The surface that the binder came to cover on integration host factor subunit beta, from a Verrucomicrobiales bacterium, was formed mainly by helices and strands, with a few loop residues. The binder was a 90-residue miniprotein, and each round made one change to the parent sequence, the best design up to that point. All structures and all verdicts on binding came from computation, not measurement.

Target sequence: MFPIEEHHTLTKKGIAQYVSQQEGTERPVSQHDLQVIVHHTLDCISDALAEGRKVELRNFGVFDVVTRKARVGRNPKKPTVTVQIPPKKTVRFRPGKELKSAVSHLGLAE

Starting binder sequence: GGGYNFNFDFDGDDPERVAQKIIAAALLLALALFAAKTLSPAEIQFAEDFLKATQKAFEKNRDKFDDDERETAEILLEIATVLLEKRKNQ

Here is the predicted structure of the unmutated complex.
Amino acid sequence: MFPIEEHHTLTKKGIAQYVSQQEGTERPVSQHDLQVIVHHTLDCISDALAEGRKVELRNFGVFDVVTRKARVGRNPKKPTVTVQIPPKKTVRFRPGKELKSAVSHLGLAE
Amino acid sequence: GGGYNFNFDFDGDDPERVAQKIIAAALLLALALFAAKTLSPAEIQFAEDFLKATQKAFEKNRDKFDDDERETAEILLEIATVLLEKRKNQ
């Protein structure tokens, strides 16, 4: 049974509660099992970012992976010596409207 | 037992992977706290332990982040902190 209700907003917590009940009542998740699940979830997200994949989480925000191009810099202490700054992947987070509202006192940029 | 013991082991990862893994951890925690409307005492304990472990890993490994990655991690950890406090007061 899919637990979607108009008057009770569907949340990730609601989904988690539904799923846990599908495995049986009062079945504890051991600390080890929880850490394994967390580990694999972290790996999934981290691998997507490393592959340059956008991570989009509806209502929360979007993670973009951009590559800053190689550039030439100079050491301020030795300005006649150029330094190659290699290309680098970086992660930029753009919060969604709902998240911004939930944490509005932090003054997150739009 | 009570409480959760998180040990973020980077297994000789290069610095770029370390930063990505810490950002992923901060994201996961912030997302979980954002999605949950209420938390049981056990879930609150898990989130607190996870937050502390992630903050510790971040501070230990700050030199592995570029400026954008560091700002991202800091924002996510701040979001997680705020959301955790909201859940504890519900």
């Amino acid at each position: 049974m899919f637990p979607i209700e108009e008057h009770h907003t569907l949340t990730k917590k609601g989904i988690a509660q539904y799923v846990s009940q599908q495995e049986g009542t009062e079945r504890p998740v051991s600390q080890h099992d929880l850490q394994v699940i967390v580990h694999h979830t972290l790996d999934c997200i981290s691998d997507a970012l490393a592959e340059g994949r956008k991570v989009e989480l509806r209502n929360f925000g979007v993670f973009d992976v951009v590559t800053r191009k190689a550039r030439v810099g100079r050491n301020p202490k030795k300005p006649t010596v150029t330094v190659q700054i290699p290309p680098k992947k970086t992660v930029r987070f753009r919060p969604g409207k709902e998240l911004k509202s939930a944490v509005s006192h932090l003054g997150l940029a739009e | 037992g009570g409480g959760y013991n998180f040990n973020f082991d980077f297994d000789g990862d290069d610095p770029e992977r370390v930063a990505q893994k810490i950002i992923a951890a901060a994201l996961l925690l912030a997302l979980a706290l954002f999605a949950a409307k209420t938390l049981s005492p056990a879930e609150i304990q898990f989130a607190e332990d996870f937050l502390k472990a992630t903050q510790k890993a971040f501070e230990k490994n700050r030199d592995k982040f570029d400026d954008d990655e560091r700002e991202t991690a800091e924002i996510l950890l701040e979001i997680a902190t705020v959301l955790l406090e909201k859940r504890k007061n519900q």

In round 1, Q20V in the binder's first helix was predicted to leave binding about the same. Neither the glutamine nor the valine version could be placed reliably on the target, so there were no contacts to compare. The parent sequence was kept.

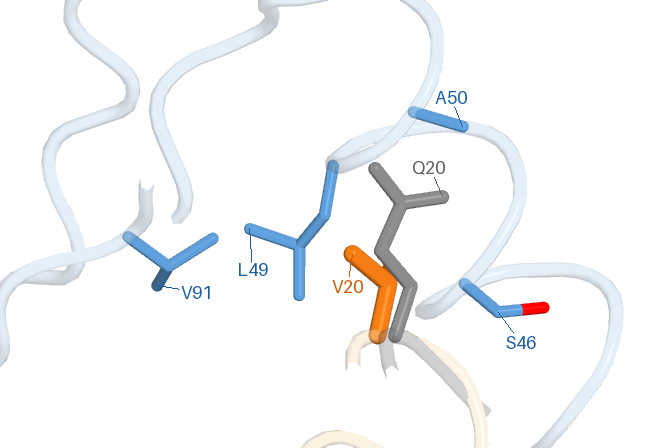
Q20V with target Ser46, Leu49, Ala50 and Val91, showing the old side chain in gray, the new one in orange and target residues in blue. Dashes in these pictures mark polar contacts in a single prediction; the discussion ignores those that don't recur across predictions.

Round 2 made F34V, farther along that helix, and the change was expected to hurt. An aromatic ring gave way to a small branched side chain, but with both placements uncertain, the contacts offered no explanation.

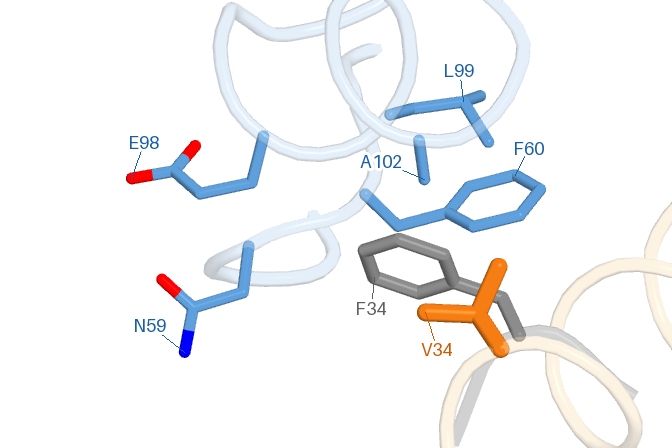
F34V with target Asn59, Phe60, Glu98, Leu99 and Ala102.

T72V, in the binder's third helix, was predicted to improve binding in round 3. The binder now took a definite position, with its Val72 against target Phe63, Val91, Arg92 and Phe93. Valine resembles threonine in shape but has a methyl in place of the hydroxyl, which probably suited this largely nonpolar patch. The change entered the parent sequence.

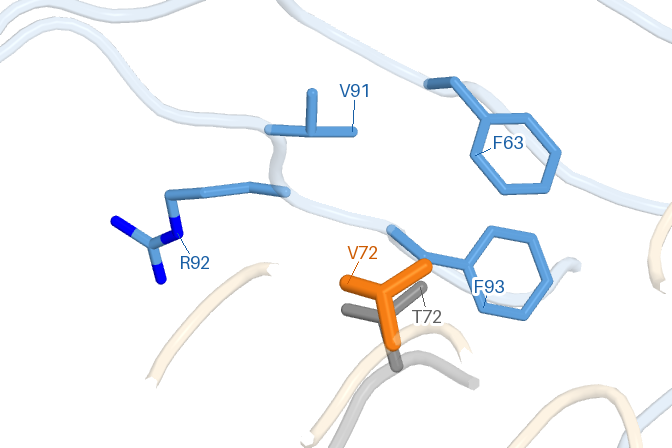
T72V with target Phe63, Val91, Arg92 and Phe93.

Round 4 tried L76W, one helical turn away, and binding was predicted to be greatly impaired. Binder Leu76 had rested against target Phe60, Phe63 and Phe93, whereas the tryptophan version had no reliable placement. The indole was probably too bulky to fit among those rings.

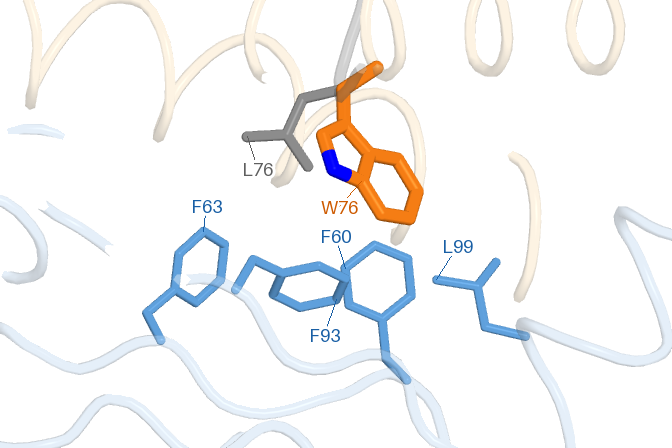
L76W with target Phe60, Phe63, Phe93 and Leu99.

F34Y, in round 5, was expected to hurt badly. In the parent sequence, binder Phe34 lay against target Asn59, Phe60, Glu98, Leu99 and Ala102. With tyrosine the whole arrangement became uncertain, perhaps because the added hydroxyl was hard to accommodate.

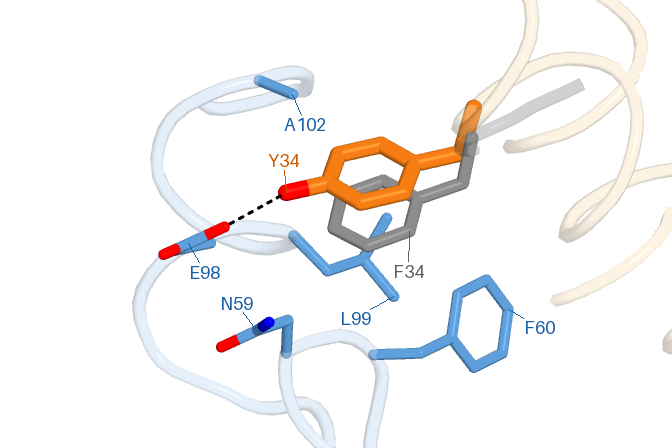
F34Y with target Asn59, Phe60, Glu98, Leu99 and Ala102.

In round 6, F34W was predicted to impair binding. The contacts of binder Phe34 again gave way to an unsettled complex, suggesting that the site was sensitive to ring size and shape and that aromatic character alone was insufficient. Phenylalanine stayed.

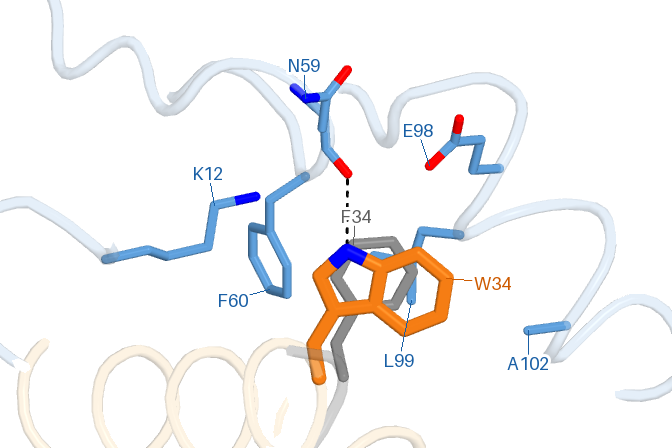
F34W with target Lys12, Asn59, Phe60, Glu98, Leu99 and Ala102.

Round 7 introduced L27I in the first helix, which was predicted to improve binding greatly. Binder Leu27 had touched target Ile45, Leu57, Phe60 and Phe63. Isoleucine kept only Ile45 and Phe63, and binder Ala25 lost contact with target Leu42, so the contacts alone did not explain the gain. Moving the side chain's branch closer to the backbone may have given a more comfortable fit. L27I was carried forward with T72V.

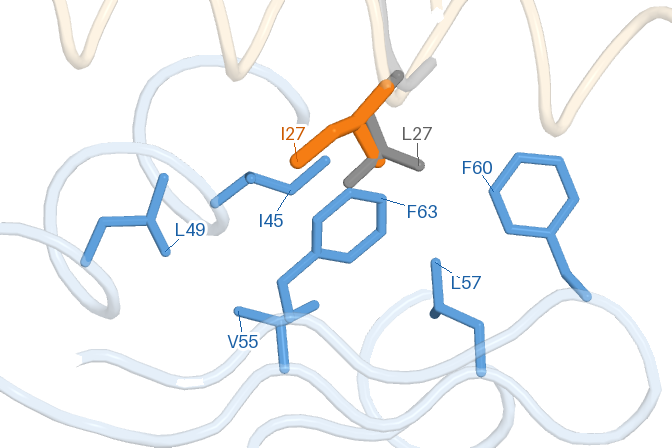
L27I with target Ile45, Leu57, Phe60 and Phe63.

V82M, in the third helix, was expected to make little difference in round 8. Methionine met target Val103, His105 and Leu106 just as valine had, although binder Phe34 lost contact with target Ala102. The site apparently tolerated either nonpolar shape, and valine was retained.

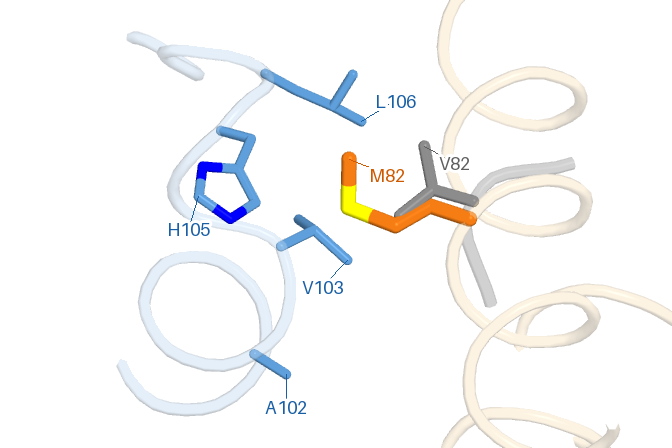
V82M with target Ala102, Val103, His105 and Leu106.

For I27V, in round 9, the prediction was sharply impaired binding. Valine still reached target Phe63 but not Ile45, and binder Arg17 lost its hydrogen bond to the backbone of target Ser46. Since valine shares isoleucine's branching but is a carbon shorter, reach seemed to matter as well as shape.

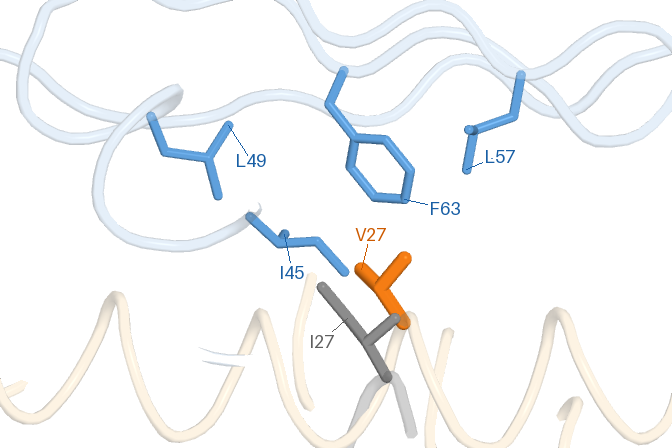
I27V with target Ile45, Leu49, Leu57 and Phe63.

Round 10 tested I27E, which was expected to hurt severely. Packing against target Ile45 and Phe63 gave way to an uncertain placement. A likely cause was the cost of stripping water from a charged carboxylate in nonpolar surroundings.

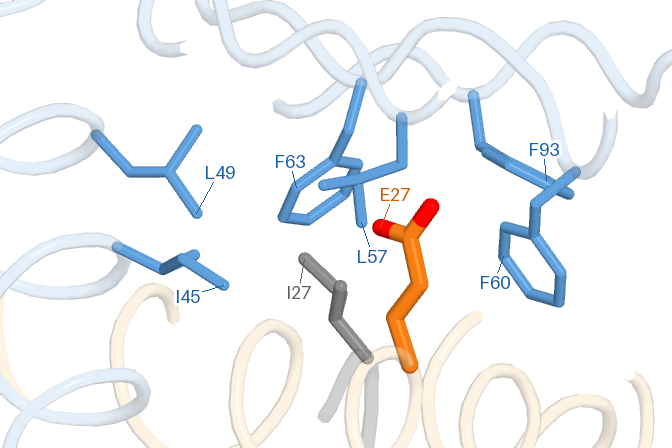
I27E with target Ile45, Leu49, Leu57, Phe60, Phe63 and Phe93.

I27W followed in round 11 and was predicted to impair binding greatly. The binder again lacked a dependable position. Tryptophan is hydrophobic, but it probably overfilled the space beside target Ile45 and Phe63. The parent sequence kept Ile27.

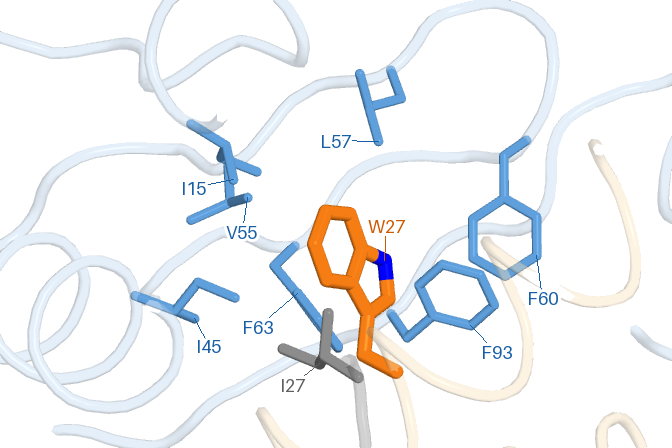
I27W with target Ile45, Val55, Leu57, Phe60, Phe63 and Phe93.

In round 12, R17V near the start of the first helix was expected to hurt. Binder Arg17 had formed a salt bridge with target Asp47, donated a hydrogen bond to the Ser46 backbone and leaned on Ala50. Valine made no lasting contact, and binder Gln20 also parted from target Leu49. The short, neutral side chain presumably lacked the reach and charge to engage this polar spot.

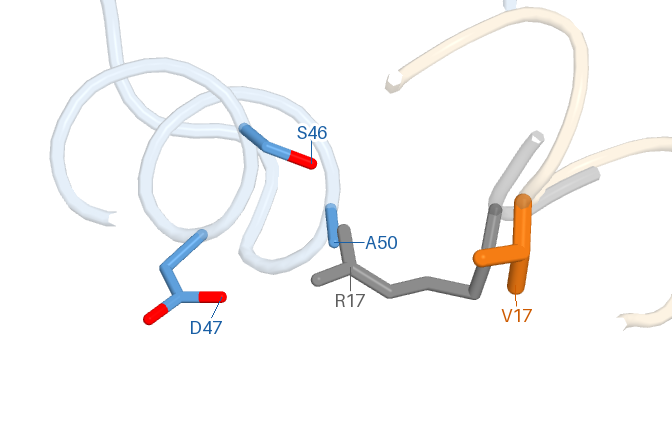
R17V with target Ser46, Asp47 and Ala50.

Round 13 made F34E, and binding was predicted to be much impaired. Without the binder's phenyl ring, no clear complex emerged. Glutamate was probably a poor partner for target Phe60 and Leu99, and target Glu98 may have repelled it.

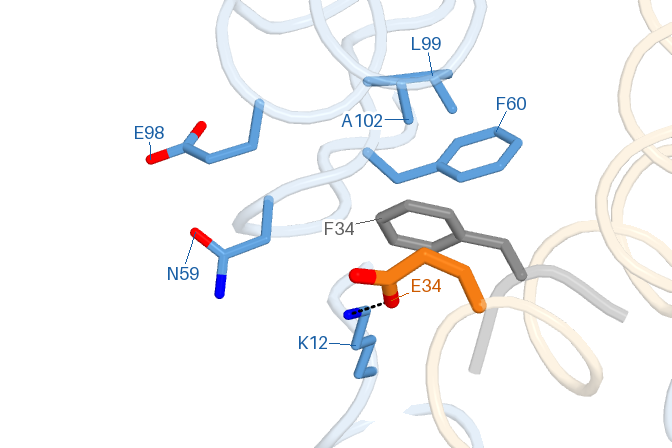
F34E with target Lys12, Asn59, Phe60, Glu98, Leu99 and Ala102.

Round 14 repeated F34Y, now on the parent sequence containing Ile27, and it was expected to hurt, though less than before. Tyrosine kept phenylalanine's contacts and added hydrogen bonds to target Glu98 and the backbone of target Asn59. Those bonds may not have repaid the cost of taking the hydroxyl out of water and fitting it into the site. Binder Phe34 remained.

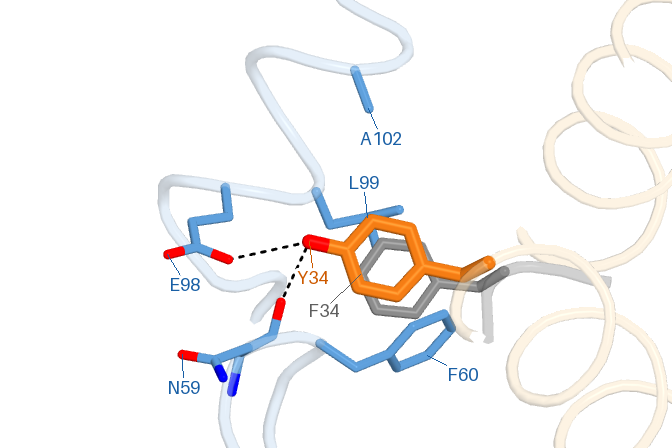
F34Y with target Asn59, Phe60, Glu98, Leu99 and Ala102.

Q20L, in round 15, was predicted to improve binding. Like glutamine, leucine lay against target Leu49 and Ala50, but its nonpolar tip probably matched them better. Elsewhere, binder Phe8, Ala24 and Ala25 gained contact with target Leu42, while binder Arg17 lost its hydrogen bond to target Ser46 and its contact with Ala50. Valine had made no clear difference here in round 1, perhaps because it was shorter or because that binder had no settled position. Leu20 joined the parent sequence.

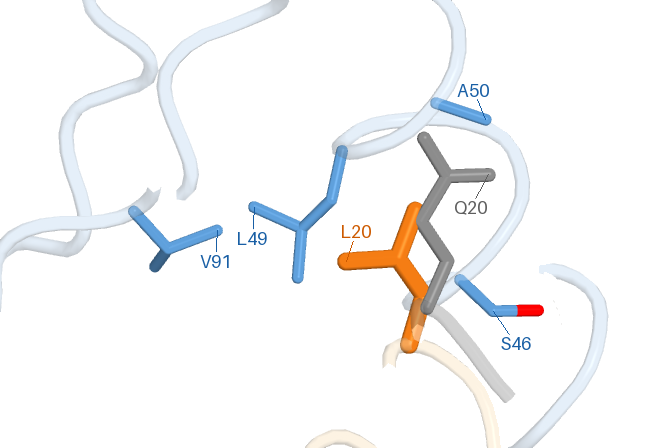
Q20L with target Ser46, Leu49, Ala50 and Val91.

In round 16, E78Q in the third helix was expected neither to help nor to hurt appreciably. Both side chains only grazed target Leu106, so the charge probably mattered little to the interface. The change was not kept.

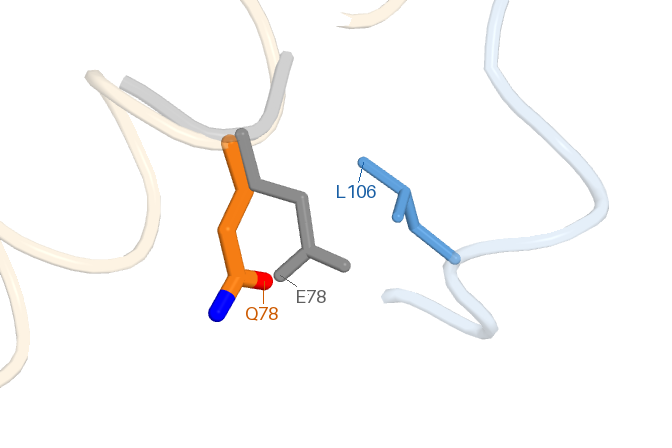
E78Q with target Leu106.

Round 17 placed A30E in the first helix, a change predicted to impair binding severely. Glutamate still touched target Phe60, as alanine had. However, binder Ala24 lost target Ser46 and binder Leu76 lost target Phe60, even as binder Arg17 regained target Ala50. A larger, charged group beside the ring may have disturbed the packing of both helices, and alanine was retained.

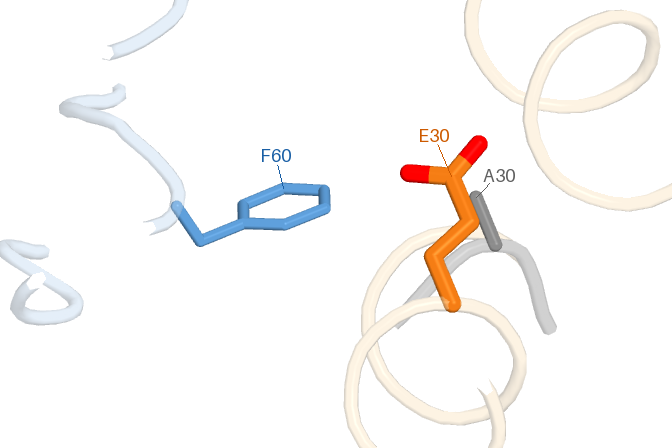
A30E with target Phe60.

The best design was the one from round 15, combining Q20L, L27I and T72V. It was predicted to bind far better than the starting design, and its interface was modelled with confidence.

Final binder sequence: GGGYNFNFDFDGDDPERVALKIIAAAILLALALFAAKTLSPAEIQFAEDFLKATQKAFEKNRDKFDDDEREVAEILLEIATVLLEKRKNQ

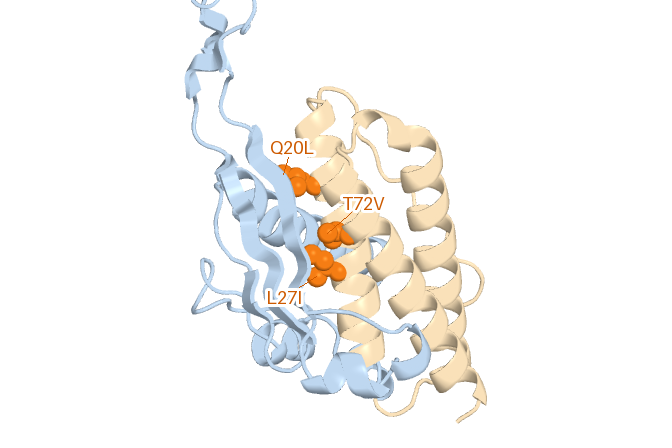
The whole final complex, with the target in pale blue, the binder in pale orange and the side chains changed by Q20L, L27I and T72V as orange spheres.

For this target, the predictions favored closely fitted nonpolar side chains on the binder's first and third helices. Binder Ile27, Ala30, Val72 and Leu76 covered the patch formed by target Ile45, Phe60, Phe63 and Phe93. Among the residues tried, the preferences were isoleucine at binder position 27, small alanine at 30, valine over threonine at 72 and leucine over tryptophan at 76. Around this core, the predictions favored a plain phenyl ring at 34, leucine at 20 against target Leu49 and Ala50, and a long, positive side chain at 17 facing target Asp47. Binder positions 78 and 82 tolerated the changes tested. The predictions argued against tryptophan at 27, 34 or 76, glutamate at 27, 30 or 34, shortening to valine at 17, 27 or 34, and tyrosine at 34, even when it added hydrogen bonds.